Mutations in an antibody Fv directed at an Hpt domain

The antibody Fv covers a largely helical surface of an Hpt domain-containing protein from Rhodobacterales. The heavy chain lies over a patch of aromatic and aliphatic side chains, and the light chain meets an acidic edge beside it.

Target sequence: MIDWARVTELRSEIGPSEFEAVVDLFLEEVEALLARLREKPSPDLYEEDLHFLKGCAANLGFRDLARLCLKSERLAVEGRAEEVDLQPIFENYENSRTAFLDGVAGLAAEDSTVRRA

Starting Fv: VH: QVQLQQSGPRLVRPSQTLSLTCAISGDPGKAVVPEWSWIRQSPSRGLEWLGRTDLYSGLGNDYAVSVKSRITVNPDTSRNQFTLQLNSVTPEDTALYYCAREAWYLGSGEKIPFDYWGQGTLVTVSS VL: QSALTQPASVSGSPGQSITISCTGTSSDIGRSKYINWYQQHPDKAPKVLLYEVSKRASGVSSRFSGSKSGNTASLTISGLQAEDQADYHCSSLAFGRIWVFGGGTKLTVL

Computed backbone of the complex, before any changes:
Amino acid sequence: MIDWARVTELRSEIGPSEFEAVVDLFLEEVEALLARLREKPSPDLYEEDLHFLKGCAANLGFRDLARLCLKSERLAVEGRAEEVDLQPIFENYENSRTAFLDGVAGLAAEDSTVRRA
Amino acid sequence: QVQLQQSGPRLVRPSQTLSLTCAISGDPGKAVVPEWSWIRQSPSRGLEWLGRTDLYSGLGNDYAVSVKSRITVNPDTSRNQFTLQLNSVTPEDTALYYCAREAWYLGSGEKIPFDYWGQGTLVTVSS
Amino acid sequence: QSALTQPASVSGSPGQSITISCTGTSSDIGRSKYINWYQQHPDKAPKVLLYEVSKRASGVSSRFSGSKSGNTASLTISGLQAEDQADYHCSSLAFGRIWVFGGGTKLTVL
């Protein structure tokens, strides 16, 4: 579900002090897009929308979400946007976000323990 | 600021594989969704986009129709670099090859394609 | 062949305004919001001038402006200066998420 090696790499690249703010920005943008897709599905925009979701998912280490987005993006690129089912993407995002935030909270706790030791 | 440093041979014989490497360094900036491309330039064809990779998914590369049967763009996240492999080259593949970044900035929603370029590598395909 | 059509050359005198066109189809110019312009001086990599039709990249003079009408995008350079002498390229993100470029325009400042 989550590529924790990638998450650790991202945290190192940004720096622990800025990591939370950058993650919040990524999740905010992704959630805004998903809300729009839920409320007003627009197959004409799936190619662009699914590509954006795939890029964000891959960058954050949401491995399974990135795979789902890629599969659906390929359908849209092939002119088969009407065959795309967004529901697995919505469900995987919720599960991935939960797993990610729980794991990230664990990383912050480990940092605090190390500093006190 | 991102720096893109290219390397690879400048002379390739027909029917062989052209192989170039682009090493990425510097500060990528915050809240950017990057994609990495190869672009070539020749007097007869101008600029021609060849393909892209995102470095991280490992699943989704996009290639120009004109070369997709011969091209592979390979990410190497451990070295923060990506490579171009173009098989079965002919003299028509003689060109100045660039790597470049496509950036989608979060927050602003701006997409700035090819905001950073490598220095260019002139590749000659000749017997 | 280039997917987008640009004039091969344009010339102007210092202080004048010039316009470079970039013509394609509905699938690459007409419907695309990702239309960009690059400046390239001799022996240098291209540099982005405009993106999303009319937005200027950081540090780019307000003398550079862009527009789109139908299947034609335009780059306008006002107050032409000697250092504007360069090659200018347009690009668009076309259907299927592929980038297409114009053939390039050589601007000569006389």

Numbering is sequential along each chain. Binder residues are labelled heavy or light, and unlabelled residues belong to the target. All structures and changes in binding are computed, not measured. Each candidate is compared with the parent sequence, the best design up to that point.

The first candidate changes heavy Glu35 to Tyr, heavy Tyr56 to Gly and heavy Asn61 to Gln. The glutamate hydrogen-bonds to target His51, the tyrosine rests against Arg6 and Asn59, and the asparagine grazes Arg74. Following these mutations, the complex shows greatly impaired predicted binding. No reliable pose emerges, though losing both a hydrogen bond and an aromatic contact is a plausible cause.

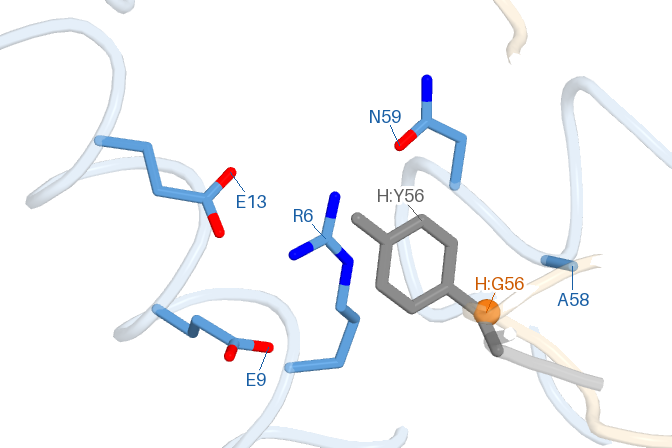
Heavy Tyr56 to Gly, overlaid on the parent pose near target Arg6 and Asn59, with the old side chain gray, the new orange and target residues blue. In every panel, a dashed line is a polar contact in that particular model; the discussion ignores those that don't recur across predictions.

The next candidate changes heavy Val32 to Asn and heavy Val33 to Lys. The first valine brushes target Phe26 and Asn59, and the second sits against Phe26 and Gly55. Carrying both mutations, the Fv is predicted to be a much weaker binder than the parent sequence. Its placement is uncertain, but a charged lysine probably suits this nonpolar patch poorly.

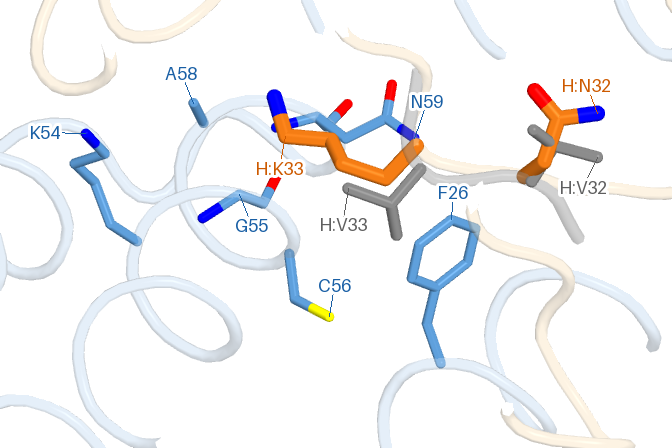
Heavy Val32 to Asn and Val33 to Lys, overlaid on the parent pose near target Phe26 and Gly55.

Heavy Ala31 to Trp, heavy Leu59 to Met and heavy Gly107 to Val come together. The alanine lightly touches target Val22, Leu25 and Phe26, the leucine lies against Arg67, and the glycine backbone hydrogen-bonds to Glu29. In summary, the prediction is a setback. The new contacts cannot be assigned with confidence, so crowding by the larger side chains is only a possibility.

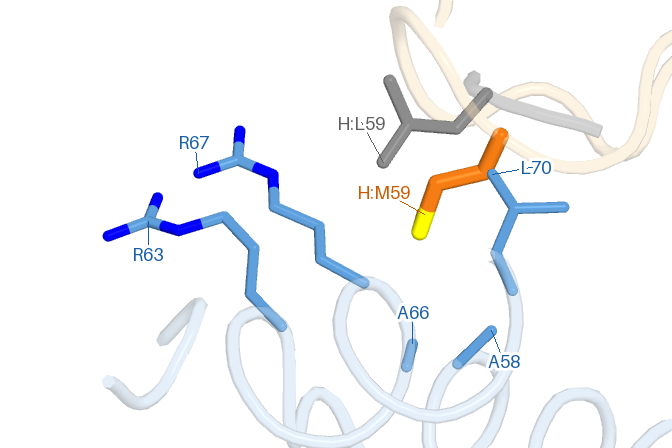
Heavy Leu59 to Met near target Ala66, Arg67 and Leu70.

Another candidate changes light Phe95 to Leu and light Arg97 to Pro in CDR-L3. The phenylalanine grazes target Glu47 and Val77, while the arginine contacts and hydrogen-bonds to Glu47 and His51 and forms a salt bridge with Glu73. The model output is essentially unaltered binding, and the parent sequence stays. The leucine packs against Glu47 and the proline against His51. This packing may offset the loss of the arginine's polar bonds and of those from light Lys33 and light Tyr34 to Glu48.

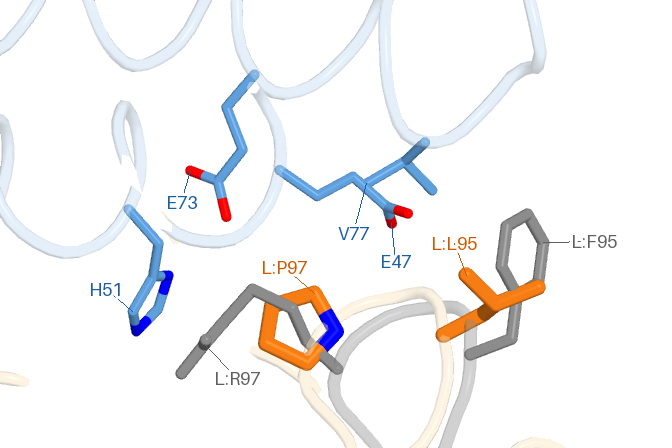
Light Phe95 to Leu and Arg97 to Pro near target Glu47, His51 and Glu73.

Next come heavy Ser57 to Arg, heavy Gly107 to Ile and light Tyr34 to Arg. The serine just reaches target Ala58, the glycine backbone bonds to Glu29, and the tyrosine both leans on and hydrogen-bonds to Glu48. The predicted binding outcome, relative to the parent sequence, is a large loss. Without a dependable pose, the cause remains unresolved.

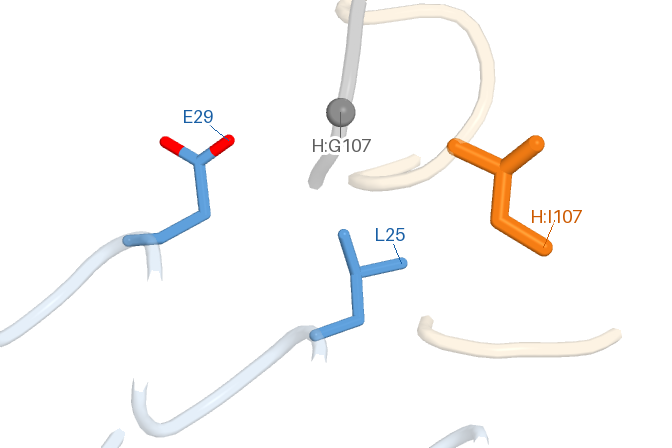
Heavy Gly107 to Ile, overlaid on the parent pose near target Leu25 and Glu29.

Heavy Pro28 to Leu is paired with light Phe95 to Arg. The proline has no stable target contact, and the phenylalanine skims Glu47 and Val77. Following these mutations, the complex shows improved predicted binding, and this candidate becomes the parent sequence. The leucine also makes no stable contact, the new arginine lightly touches Glu47 and Ala76 through Gly79, and light Arg97 loses its hydrogen bond to His51. Positive charge near Glu47 and Glu78 may help, although an effect of the leucine on loop shape cannot be excluded.

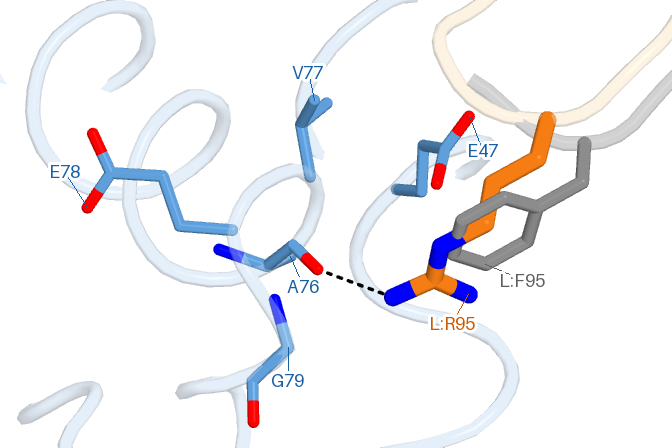
Light Phe95 to Arg near target Glu47, Val77 and Glu78.

The following candidate changes heavy Lys30 to Tyr and light Ser32 to Arg. The lysine forms a salt bridge with target Glu18, and the serine has no consistent partner. Carrying this pair, the Fv is expected to bind more weakly than the parent sequence. The tyrosine lies against Ile14 and Val22, the new arginine finds no steady contact, and light Arg97 regains its bond to His51. The new packing may not repay the lost salt bridge in this background.

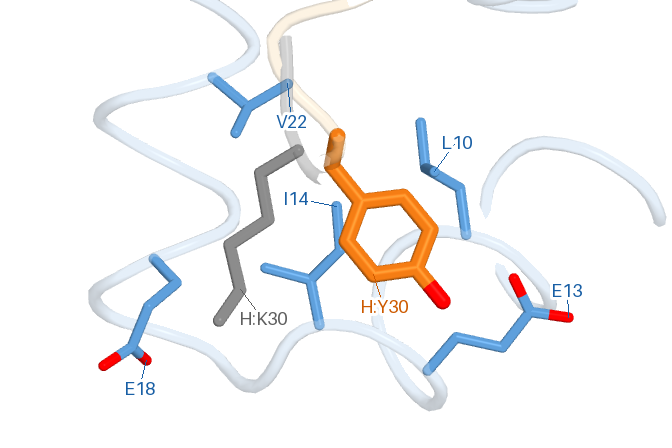
Heavy Lys30 to Tyr near target Ile14, Glu18 and Val22.

Light Ser32 to Arg is then combined with heavy Glu110 to Arg and light Arg97 to Ile. Of the old residues, only light Arg97 steadily contacts the target, at Glu47 and His51. The prediction amounts to an improvement, and all three mutations are carried forward. The isoleucine fits against Glu47, Glu48 and His51, light Arg32 grazes Glu48, and heavy Arg110 has no stable contact. Light Tyr34 loses its hydrogen bond to Glu48. Compact nonpolar packing and a more positive binder facing an acidic surface may both contribute.

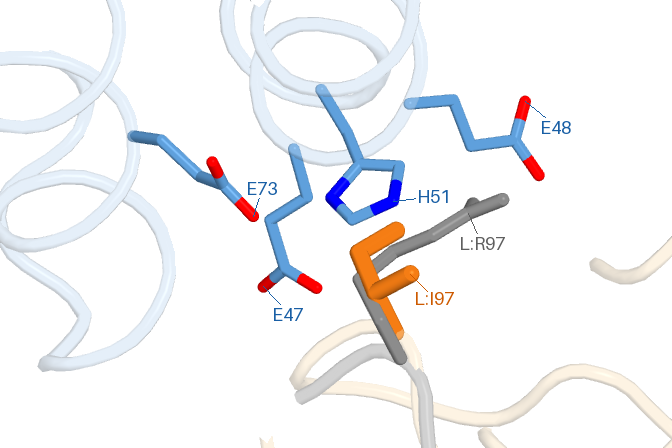
Light Arg97 to Ile near target Glu47, Glu48 and His51.

Three adjacent mutations follow: light Arg95 to Phe, light Gly96 to Ser and light Ile97 to Arg. In the parent sequence, the arginine now forms a salt bridge with target Glu47, the glycine backbone bonds to the same residue, and the isoleucine covers Glu47, Glu48 and His51. The model output is severely impaired binding. The phenylalanine and serine make only glancing contacts, while the restored arginine hydrogen-bonds to Glu47 and His51. A looser hold on Glu47 is a likely reason.

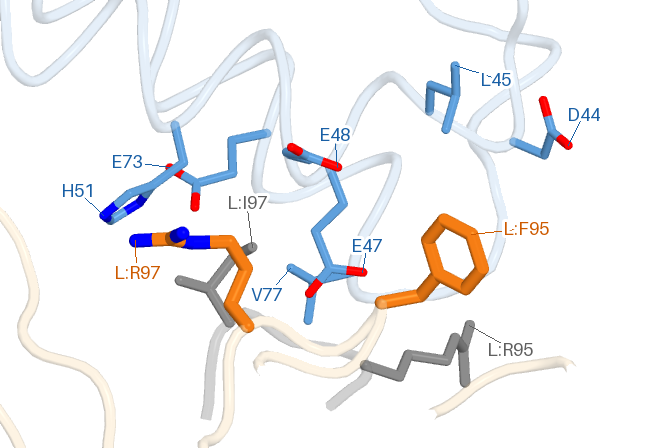
Light Arg95 to Phe and Ile97 to Arg near target Asp44, Glu47 and His51.

A related candidate makes only light Arg95 to Phe and light Ile97 to Arg, replacing the same salt bridge and packing around target Glu47. Against the parent sequence, the computed binding outcome is again a large loss. The phenylalanine scarcely reaches Glu47, although light Arg97 recovers its original contacts, including Glu73, and the polar bonds to Glu48 return. The serine is therefore not needed for a loss, and these extra polar bonds apparently cannot replace what is removed.

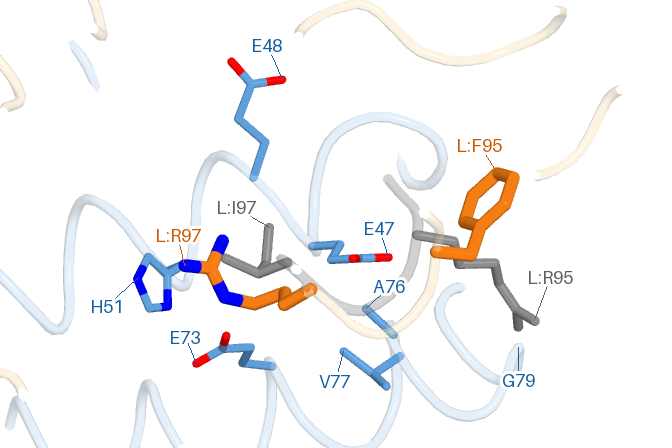
Light Arg95 to Phe and Ile97 to Arg near target Glu47, His51 and Glu73.

Light Ile97 to Arg next accompanies heavy Lys30 to Tyr. The isoleucine contacts target Glu47, Glu48 and His51, and the lysine touches Val22 and pairs with Glu18. Following these mutations, the modelled complex shows strongly impaired binding. The tyrosine meets Ile14 and Val22, and the arginine keeps only His51. Because light Arg95 is retained here, the result suggests that the isoleucine matters in its own right.

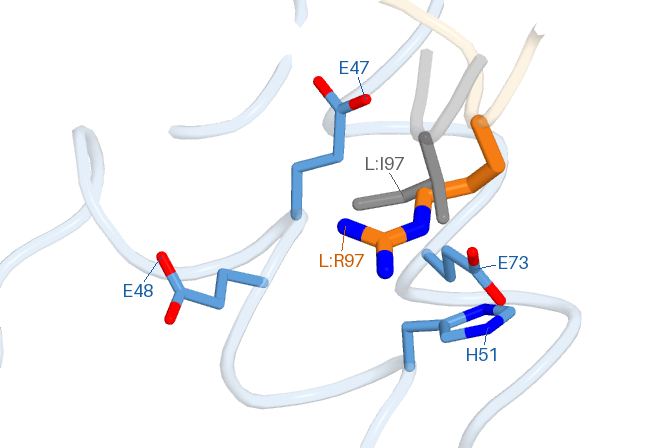
Light Ile97 to Arg near target Glu47, Glu48 and His51.

Light Arg95 to Tyr and light Gly96 to Ile replace the residues that hold target Glu47 by a salt bridge and a backbone hydrogen bond. Carrying them, the Fv is predicted to bind far more weakly than the parent sequence. The tyrosine only brushes Glu47, and the isoleucine presses against Glu47 and Glu48. Nonpolar bulk at these positions seems a poor substitute for bonds to the glutamate.

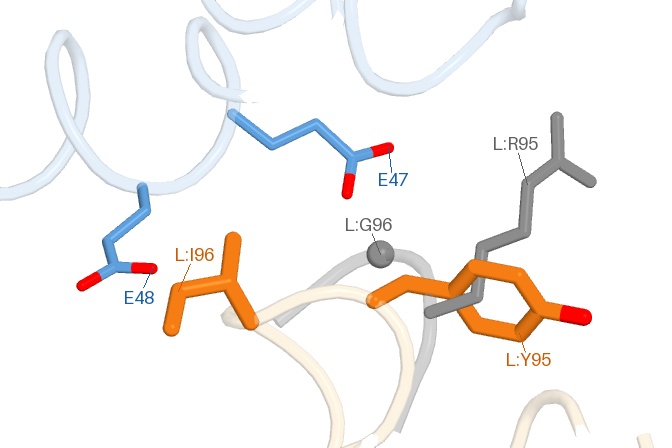
Light Arg95 to Tyr and Gly96 to Ile near target Glu47 and Glu48, with the parent overlaid on the new pose.

In CDR-H3, heavy Trp104 to Tyr joins heavy Gly107 to His. The tryptophan rests on target Phe52, and the glycine backbone bonds to Glu29. In summary, the predicted change is about neutral, and it is not kept. The tyrosine retains Phe52 and hydrogen-bonds to Glu29, the histidine meets Leu25, and heavy Leu106 loses contact with Phe52. One bond to Glu29 appears to stand in for the other.

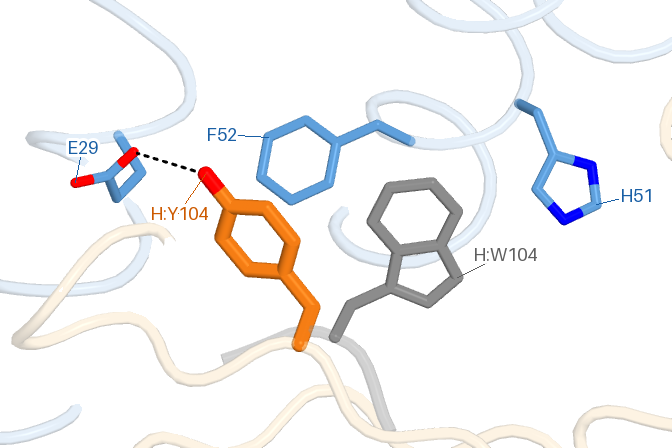
Heavy Trp104 to Tyr near target Glu29, His51 and Phe52.

Heavy Lys30 to Tyr now appears with heavy Ala31 to Asn. The lysine contacts target Glu18 and Val22, and the alanine skims Val22, Leu25 and Phe26. The model output is improved binding, making this the parent sequence. The tyrosine again packs against Ile14 and Val22, and the asparagine grazes Leu25. Elsewhere, heavy Trp104 reaches His51, and heavy Arg110 gains a salt bridge with Asp49 while approaching the like-charged Arg36. Since the tyrosine makes the same contacts in two poorer candidates, the gain may depend on the asparagine or on these CDR-H3 adjustments.

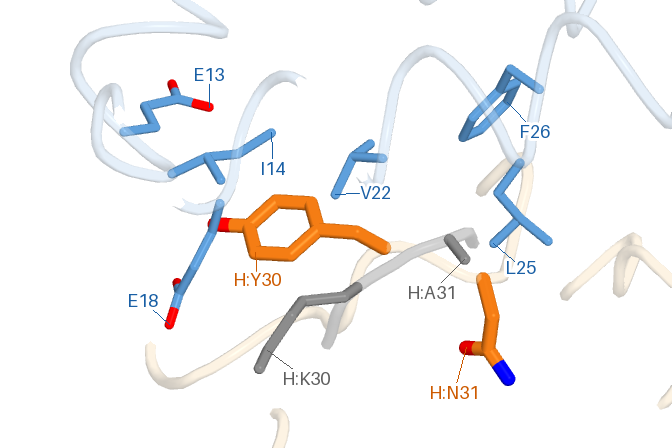
Heavy Lys30 to Tyr and Ala31 to Asn near target Ile14, Val22 and Leu25.

Another candidate changes heavy Asp54 to Tyr and light Tyr34 to Phe. The aspartate has no steady target contact, and the light-chain tyrosine lies against Glu48. The predicted binding outcome, compared with the parent sequence, is a large loss. The new tyrosine contacts Lys54 and Gly55, the phenylalanine keeps Glu48, and light Arg95 regains a salt bridge with Glu47. Heavy Arg110, however, loses Asp49 and Phe52, perhaps because the added ring shifts the heavy chain.

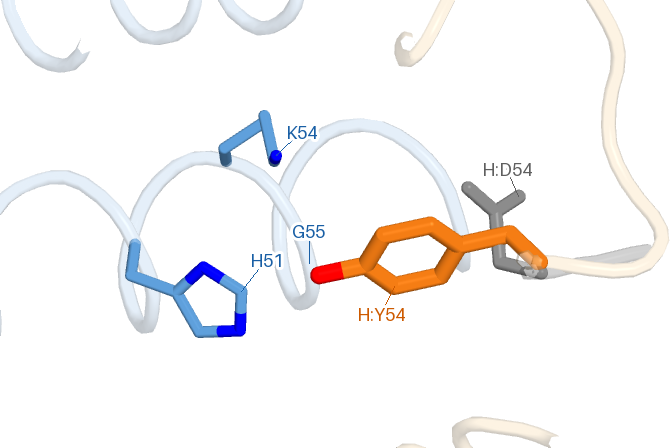
Heavy Asp54 to Tyr near target His51, Lys54 and Gly55.

Heavy Glu35 to Asp is tested with light Tyr34 to Arg. The glutamate touches and hydrogen-bonds to target His51, and the tyrosine rests on Glu48. Following these mutations, the complex shows greatly impaired predicted binding. The aspartate keeps the hydrogen bond and the arginine forms a salt bridge with Glu48, but heavy positions 35 and 104 no longer pack against His51. That lost packing may outweigh the new charge pair.

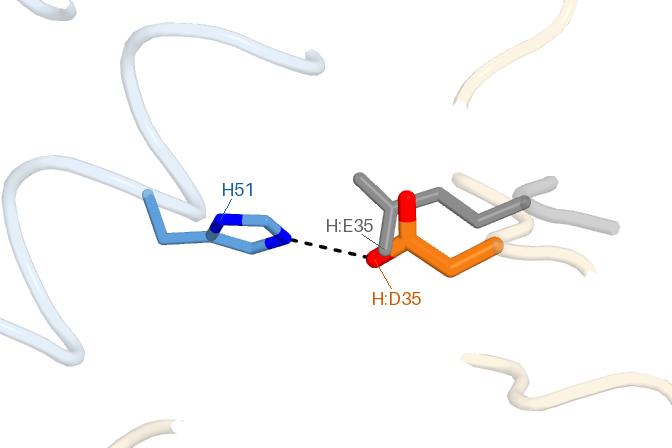
Heavy Glu35 to Asp beside target His51.

The best design overall carries heavy Pro28 to Leu, Lys30 to Tyr, Ala31 to Asn and Glu110 to Arg, with light Ser32 to Arg, Phe95 to Arg and Arg97 to Ile. It is predicted to bind far better than the starting Fv, and its interface is modelled with confidence.

Final Fv: VH: QVQLQQSGPRLVRPSQTLSLTCAISGDLGYNVVPEWSWIRQSPSRGLEWLGRTDLYSGLGNDYAVSVKSRITVNPDTSRNQFTLQLNSVTPEDTALYYCAREAWYLGSGRKIPFDYWGQGTLVTVSS VL: QSALTQPASVSGSPGQSITISCTGTSSDIGRRKYINWYQQHPDKAPKVLLYEVSKRASGVSSRFSGSKSGNTASLTISGLQAEDQADYHCSSLARGIIWVFGGGTKLTVL

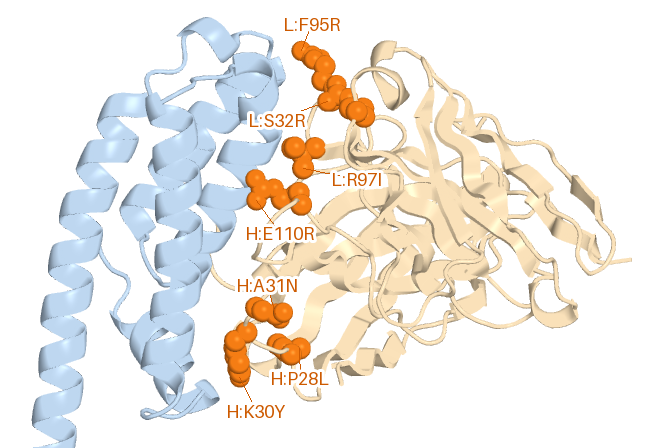
The final complex, with the target pale blue, the binder pale orange and side chains that differ from the start as orange spheres.

Because no candidate differs from its parent by a single mutation, preferences at individual positions are inferences. The predictions favor nonpolar cover over target Leu25, Phe26 and Phe52, supplied by heavy Val33, heavy Leu106 and an aromatic ring at heavy 104. They also favor keeping a hydrogen bond to Glu29, heavy Glu35 against His51 and heavy Tyr56 against Arg6 and Asn59. Along the acidic edge, they favor arginine at light 95 and heavy 110, glycine at light 96, isoleucine at light 97 and tyrosine at light 34. Heavy Tyr30 is favored only in the candidate that also has heavy Asn31. Changes to avoid, on the same evidence, are charge at heavy 33, bulk at heavy 54, and polar bonds gained at the cost of packing around Glu47, Glu48 and His51.